# A nanobody against a DUF2171 protein, edit by edit

The nanobody covered a patch of strands and adjoining loops on the DUF2171 domain-containing protein of Microvirga aerilata, a surface offering both hydrophobic side chains and exposed backbone. All structures and binding changes described here were computed, not observed in experiments.

Target sequence: MHQLQDIHPNMDVFSSDNRRVGVVSQVMGSILLLNCETGNHLPTAIPLAWVVEVDGLVRLAKSGASLHWLTS

Starting nanobody: EVQLQASGGGFVQPGGSLRLSCAASGSLSSVLAIGWFRQAPGKEREFVSAIANDPSGNSYYADSVKGRFTISRDNSKNTVYLQMNSLRAEDTATYYCAPIRPGGYGTRYNYWGQGTQVTVSS

A model of the two together, with the target as the first chain:
Amino acid sequence: MHQLQDIHPNMDVFSSDNRRVGVVSQVMGSILLLNCETGNHLPTAIPLAWVVEVDGLVRLAKSGASLHWLTS
Amino acid sequence: EVQLQASGGGFVQPGGSLRLSCAASGSLSSVLAIGWFRQAPGKEREFVSAIANDPSGNSYYADSVKGRFTISRDNSKNTVYLQMNSLRAEDTATYYCAPIRPGGYGTRYNYWGQGTQVTVSS
């Protein structure tokens, strides 16, 4: 079993520089749906390939600055 | 750009069933899936179910609805359905359908549309 398949709803998602990106809503095949916790914008999805580690939380290979546009 | 309109809500007793409809108009370009979400008063919106926008038509469900809800698609009518069975009081919420897109895409003009109210009460 790969660590990437241990991703579950409500796990926190962090950038490579430890900024909180969001919370897992659902794993959908090769994409990871995030909760839309900010405002009334529609939910967003990110490629599961960006995930580098799962250890009670999800860590991405991208820095917070490079991910900022994902939620706005 | 795609427009999605949810409908089919209503008043139902516990154990009952409803079928919600999500009619799509416009382009589904870059849409990865069409999803159902719900929001009860005082709570955050939560994921309910989604169906992939590709020939595979893979379906996904939140744990709280697995075995009770079924998502389906009628390509001839460009409509996605959510069949809700064995309804419980906890399913009471406004239900929304929405496109699921890659992050950052279409952000400013893609707000939640009108939802449809589902009320489960004895």
């Amino acid at each position: 079993m790969h660590q990437l398949q241990d991703i579950h709803p409500n796990m926190d998602v962090f950038s490579s520089d430890n900024r909180r990106v969001g919370v897992v809503s659902q794993v959908m095949g090769s994409i990871l749906l995030l909760n839309c916790e900010t405002g009334n914008h529609l939910p967003t999805a990110i490629p599961l390939a960006w995930v580098v580690e799962v250890d009670g939380l999800v860590r991405l290979a991208k820095s917070g600055a490079s991910l900022h546009w994902l939620t706005s | 750009e795609v427009q999605l309109q949810a409908s089919g809500g209503g008043f139902v007793q516990p154990g009952g069933s409803l079928r919600l409809s999500c009619a799509a108009s416009g382009s589904l370009s870059s849409v990865l899936a069409i999803g159902w979400f719900r929001q009860a008063p005082g709570k955050e919106r939560e994921f309910v179910s989604a169906i992939a926008n590709d020939p595979s038509g893979n379906s996904y469900y939140a744990d709280s609805v697995k075995g009770r809800f079924t998502i389906s698609r009628d390509n001839s009518k460009n409509t996605v359905y959510l069949q809700m069975n064995s309804l419980r009081a906890e399913d009471t919420a406004t239900y929304y359908c929405a496109p699921i897109r890659p992050g950052g895409y279409g952000t400013r003009y893609n707000y939640w549309g009108q939802g449809t109210q589902v009320t489960v009460s004895s």

Numbering runs sequentially along each chain, not by an antibody scheme. Target residues are always marked as such; all others belong to the binder.

At the start, framework residues F37, F47 and Y60 together covered target Q26, M28, L33 and P43, while L32 in CDR1 met target I31. In CDR3, R101 and G103 formed backbone hydrogen bonds with target A45, and N110, Y111 and framework W112 lay along the target's N40–P43 loop. This design was the first reference, meaning the best so far, on which each step was built and against which it was judged.

## Step 1: N110E

N110E, in CDR3, left the ranking about the same. Glutamate rested against target L42 as asparagine had, and its charge found no evident partner. The edit was not kept.

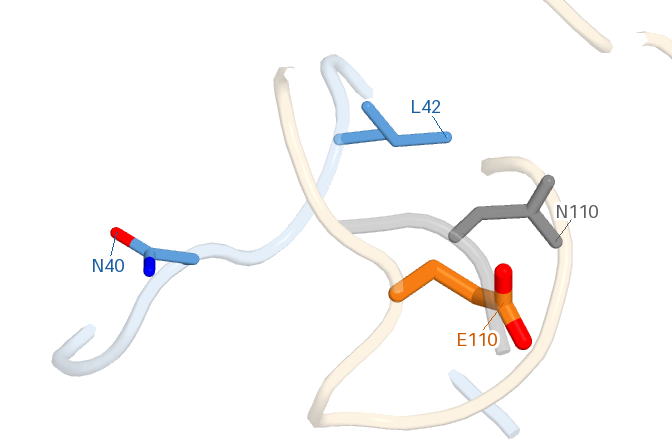
N110E near target N40 and L42, with the old binder laid onto the new pose (old side chain gray, new one orange, target residues blue). Each close-up shows one of several predicted models, with close polar atoms joined by dashes; only those that persist from model to model count as bonds in the text.

## Step 2: A98D + I100T

The CDR3 pair A98D + I100T ranked lower and was dropped. A98 had grazed target L42, and I100 had sat against target M28 and L33. The variant could not be placed reliably, but adding polarity beside these hydrophobic residues was a plausible cost of either edit.

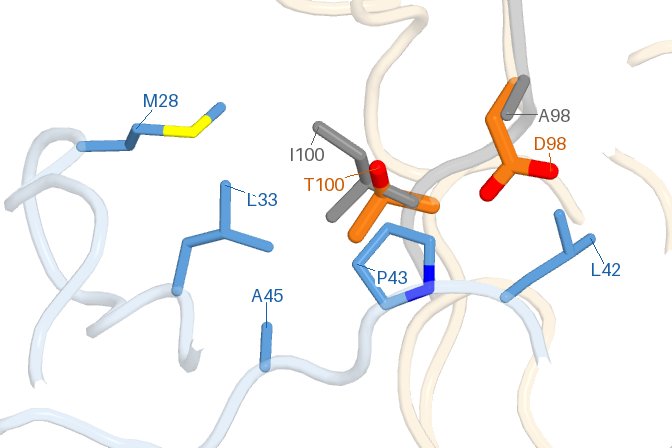
A98D + I100T laid onto the earlier pose, with target M28, L33, L42, P43 and A45.

## Step 3: P102S

Predicted affinity held steady with P102S in CDR3. Proline had only brushed target A45, and serine brushed target T44 and A45, so little was gained or lost. The reference stood.

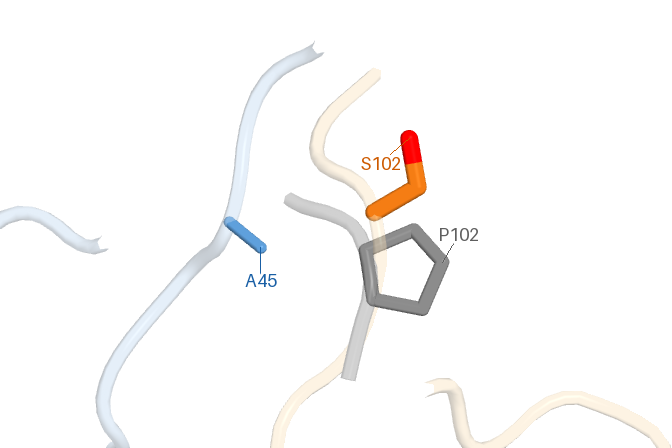
P102S beside target A45.

## Step 4: R101Y + T107V

R101Y + T107V, both in CDR3, was predicted to impair binding and was set aside. R101 had bonded to the backbone of target A45, and T107 had lightly touched target H41. With no dependable pose for the variant, the contacts could not explain the loss.

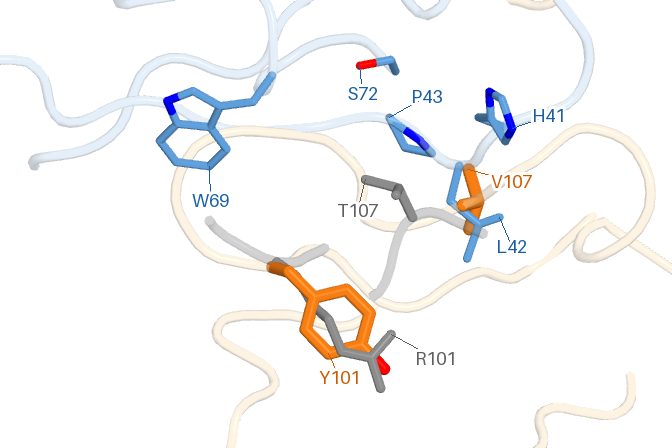
R101Y + T107V laid onto the earlier pose, with target H41, L42, P43, W69 and S72.

## Step 5: G103D

G103D ranked about level with the reference and was not retained. Aspartate preserved the backbone bond to target A45 and added packing against target W50 and W69. Elsewhere, Y60 gained target Q26 while W112 stopped packing against target N40. The cost of putting a carboxylate against aromatic rings may have offset the added contact.

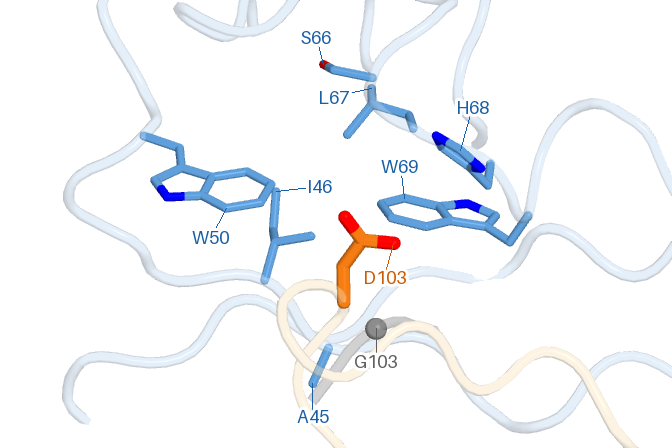
G103D among target A45, I46, W50, L67 and W69.

## Step 6: P102V

P102V made no clear difference to predicted affinity. Where proline had skimmed target A45, valine reached target P47 and W50. Y60 also bonded to the backbone of target G29, and A98 met target P43. These additions did not show in the ranking, and proline stayed.

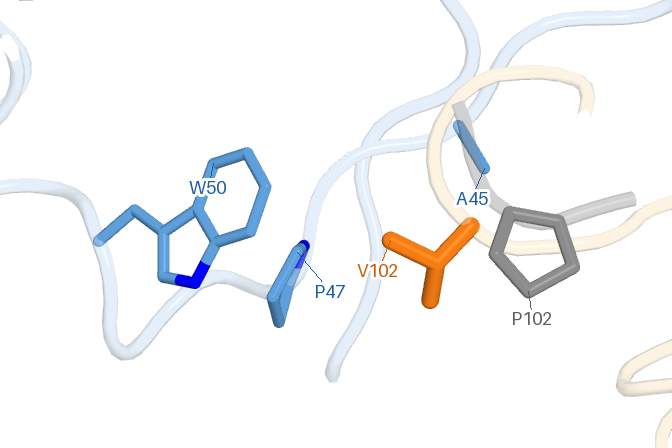
P102V with target A45, P47 and W50.

## Step 7: G104I

With G104I in CDR3, the ranking hardly moved. Glycine had scarcely reached target T44 and W69, whereas isoleucine lay against target V21, I46 and L67. The contacts did not reveal why this hydrophobic match brought no gain, and it was not kept.

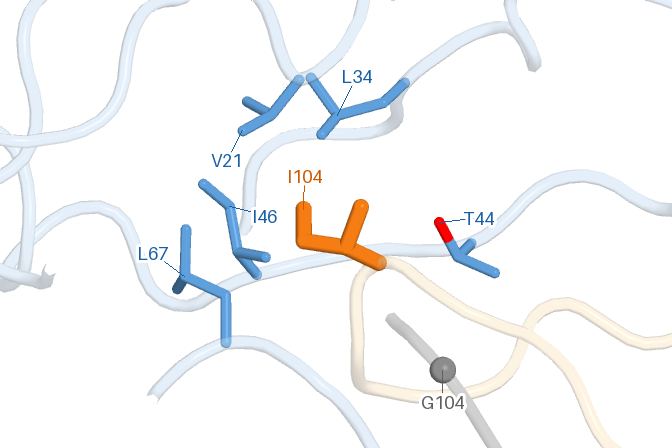
G104I with target V21, L34, T44, I46 and L67, the old binder laid onto the new pose.

## Step 8: A98L + P99L

A98L + P99L was predicted to leave binding much as it was, so the reference remained. L98 pressed more fully on target L42 than alanine had, but L99 gave up proline's contact with that residue, suggesting an even trade. W112 also lost its bond to the backbone of target H41.

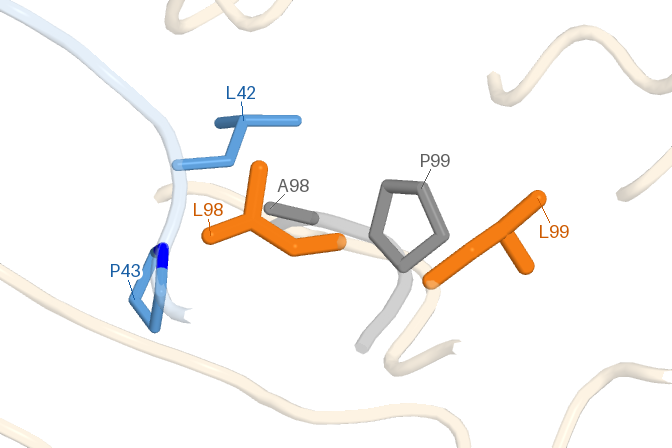
A98L + P99L beside target L42 and P43.

## Step 9: G103K + N110A

Predicted affinity rose with G103K + N110A, which became the reference. K103 kept the backbone bond to target A45 and added packing against target V21, T44 and I46, a role that suits lysine's long hydrocarbon stem. A110 still touched target L42 and now also paired with its backbone. Either edit, or both, could have supplied the gain.

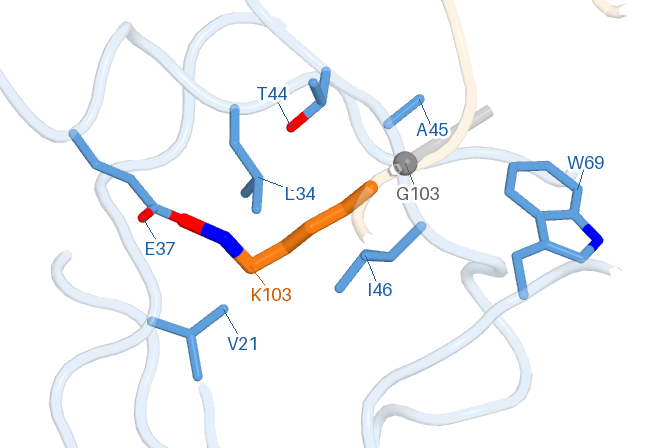
G103K among target V21, L34, E37, T44, A45, I46 and W69.

## Step 10: P102T + K103G

P102T + K103G ranked lower and was discarded. P102 had come to rest on target W69 and L70; threonine met target P47 instead. Glycine retained the bond to target A45 but none of lysine's packing. A110 also lost its backbone bond to target L42, and Y111 its packing on target H41. Together these losses apparently outweighed new contacts made by Y60 and A98.

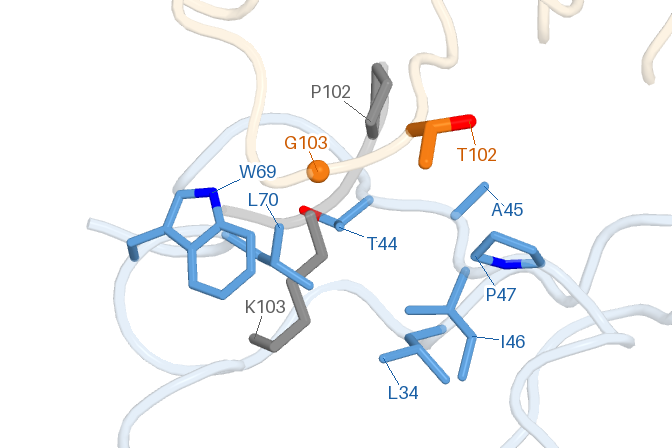
P102T + K103G with target T44, A45, I46, P47, W69 and L70.

## Step 11: L32I + A50P + Y111N

With L32I + A50P + Y111N, one edit in each CDR, predicted affinity fell sharply, and none was kept. L32 had contacted target I31 and W69, A50 target M28, and Y111 target N40 and H41, with a hydrogen bond to the histidine. No trustworthy pose emerged. Backbone strain from proline, loss of the tyrosine ring and altered branching at 32 were all possible causes.

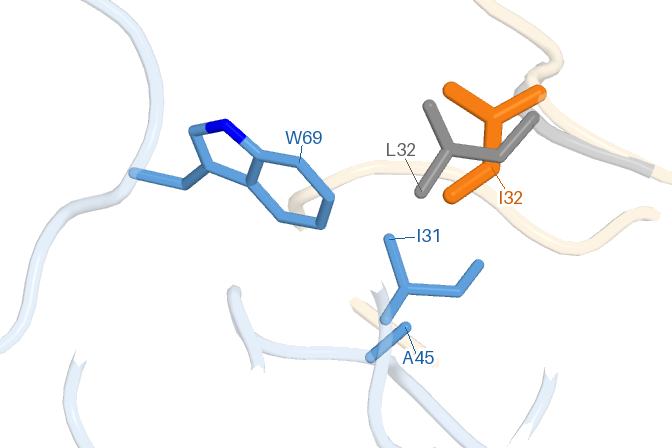
L32I laid onto the earlier pose, near target I31, A45 and W69.

## Step 12: G104K

G104K ranked about the same and was not adopted. Glycine's faint contact with target H68 gave way to an equally faint one with target W69. K103 exchanged target V21 for target W69 and L70, and Y60 left target G29. As with isoleucine, a side chain at 104 seemed to add little.

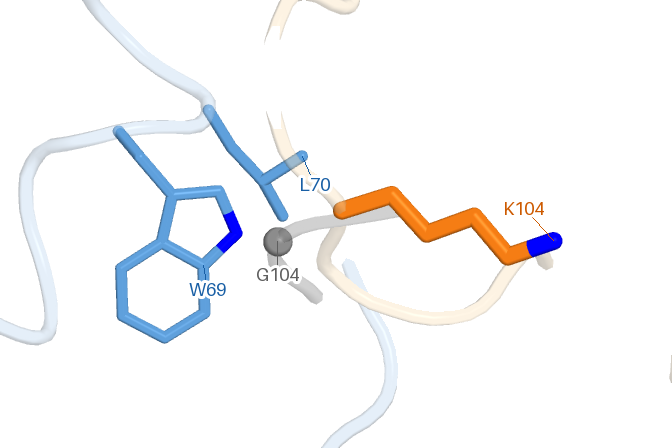
G104K near target W69 and L70, the old binder laid onto the new pose.

## Step 13: R101Y

R101Y was predicted to improve binding and entered the reference. Tyrosine made the same backbone bond to target A45 as arginine, and the only new contact was between K103 and target L67. The benefit may therefore have been indirect, perhaps through the shape of CDR3. The loss in step 4 could thus have reflected T107V or the earlier sequence background.

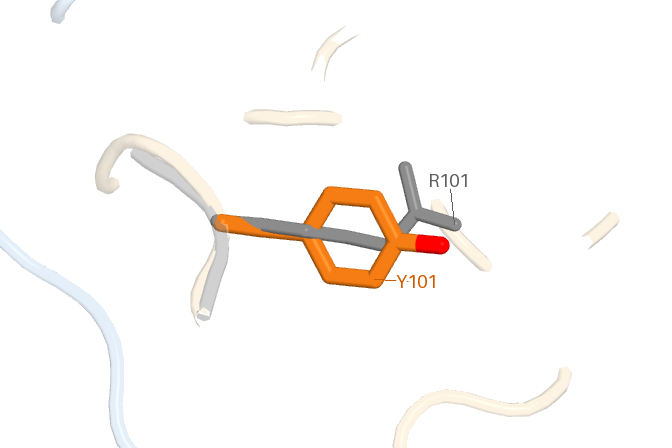
R101Y, with no target residue near enough to be drawn.

## Step 14: L32Y + A33I + K103F

L32Y + A33I + K103F ranked lower, leaving the reference unchanged. In CDR1, Y32 held target I31 but lost target W69, and I33 only skimmed target M28 and I31. F103 still bonded to target A45 but packed against target W50, giving up lysine's contacts with target V21, I46 and L67 and its backbone bond to target W69. A50 and Y60 lost contacts too. A rigid ring may have been unable to follow lysine's path, though that edit was not isolated.

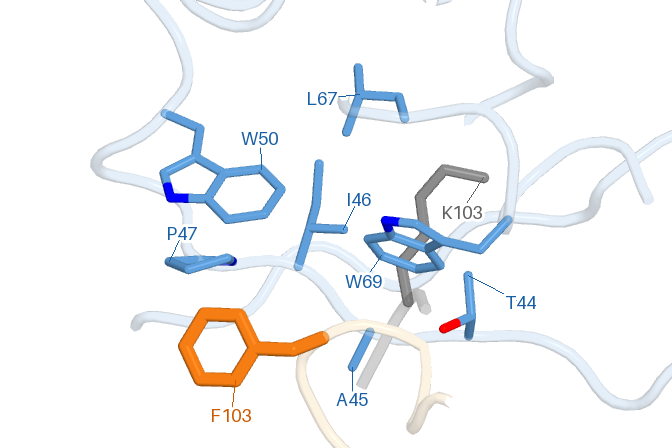
K103F among target A45, I46, W50, L67 and W69.

## Step 15: A33L

Predicted affinity fell with A33L, so alanine stayed. Leucine packed against target M28, which alanine had hardly reached, but L32 lost target I31, A50 lost target M28, and Y60 lost target G29. The branched side chain seemed to gain its contact at its neighbours' expense.

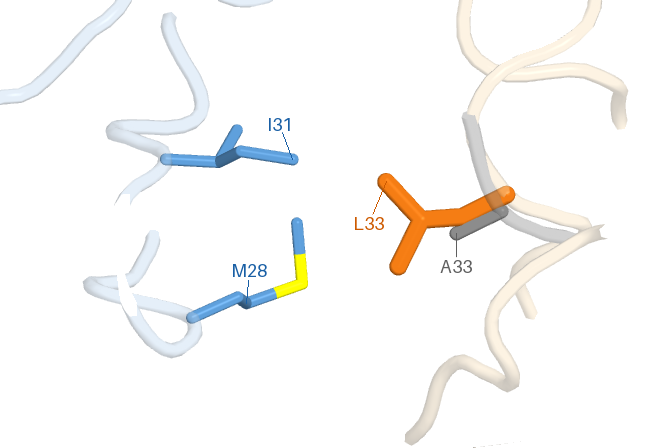
A33L beside target M28 and I31.

## Step 16: L28T + A33F + A110R

L28T + A33F + A110R ranked higher and was carried forward. Position 28 in CDR1 made no lasting contact before or after. F33 spanned target M28 and I31, taking over contacts that A50 and L32 lost; its flat ring may have covered this patch better than leucine. R110 kept the backbone bond to target L42 and added packing there, which A110 by then lacked, while Y109 gained target H41. No single edit could be credited.

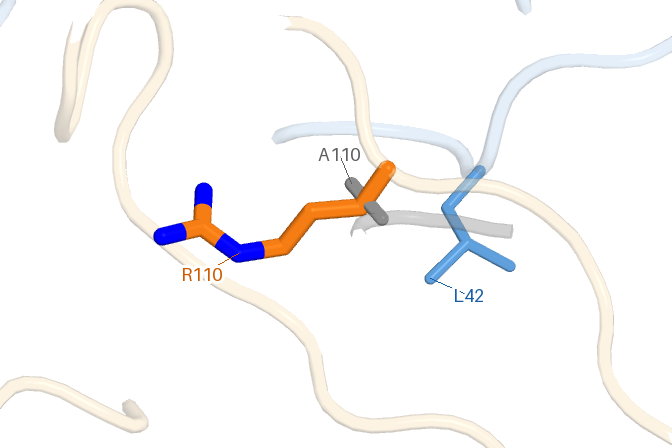
A110R beside target L42.

## Step 17: R110W

R110W was predicted to impair binding severely and was rejected. Tryptophan still lay against target L42, but its backbone bond moved from that residue to target N40. Y111 lost target N40 and H41, and A98 lost target L42. The bulky ring probably shifted the pairing along this loop, and a new bond from framework R45 to the backbone of target G39 did not compensate.

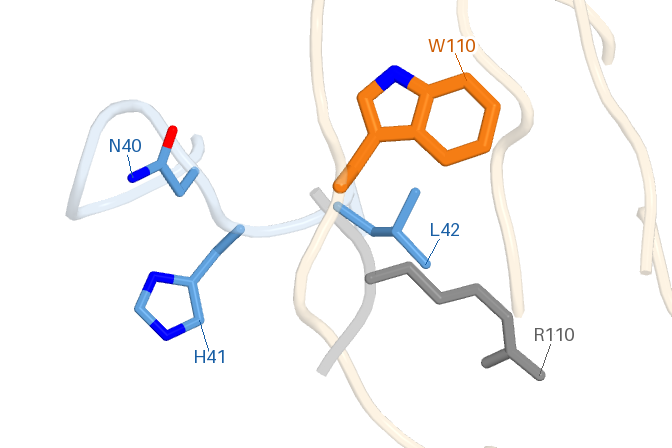
R110W with target N40, H41 and L42.

## Step 18: K103W + R110N

The pair K103W + R110N ranked lower and was not kept. W103 stayed bonded to target A45 and lay against target I46, W50 and W69, but lost target L67 and the backbone bond to target W69. N110 let go of target L42, merely grazing target N40 and H41. L32 and P102 also left target W69, and P102 left target T71. Weaker backbone pairing at either edited position could have explained the result.

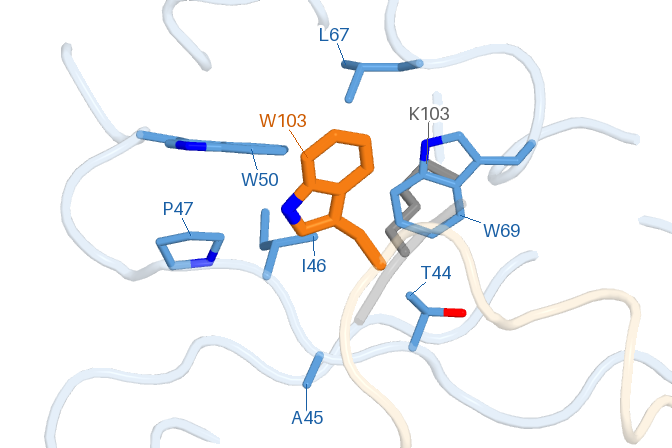
K103W among target A45, I46, W50, L67 and W69.

## The final design: L28T + A33F + R101Y + G103K + N110R

The best design overall came from step 16 and combined the edits retained from steps 9, 13 and 16. It ranked far higher than the start, and its interface was predicted with moderate confidence.

Final nanobody: EVQLQASGGGFVQPGGSLRLSCAASGSTSSVLFIGWFRQAPGKEREFVSAIANDPSGNSYYADSVKGRFTISRDNSKNTVYLQMNSLRAEDTATYYCAPIYPKGYGTRYRYWGQGTQVTVSS

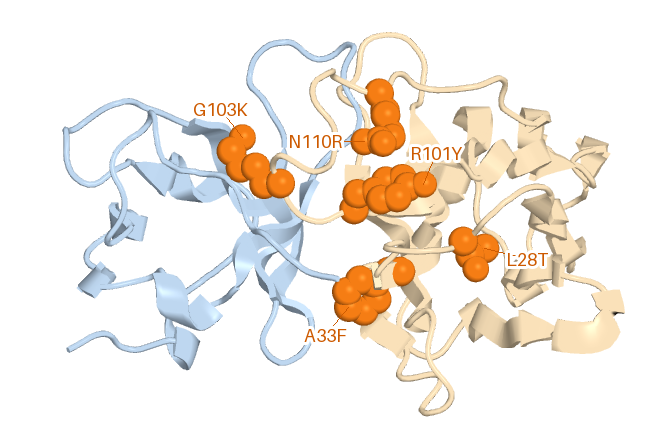
The final complex, with the target pale blue, the binder pale orange and side chains that differ from the start as orange spheres.

## What this target wants from a binder

The predictions favored a CDR3 that paired with the target's backbone: 101 and 103 with target A45, 103 with target W69, and 110 with target L42. The best design had long, flexible side chains at 103 and 110, lysine and arginine, whose modelled partners were hydrophobic rather than acidic. Tyrosine at 101 was the only edit to raise predicted affinity alone.

They also favored hydrophobic cover over target M28, I31 and L33, supplied by F33, F37, F47, Y60 and I100, and the aromatic Y109, Y111 and W112 along the target's N40–P43 loop. Single edits at 102 and 104 made little difference, even when they added contacts.

The clearest choices to avoid were tryptophan at 110 and leucine at 33. Aromatics at 103, polar residues at 98 and 100, proline at 50 and asparagine at 111 appeared only in combinations that ranked lower, so the case against each was less certain.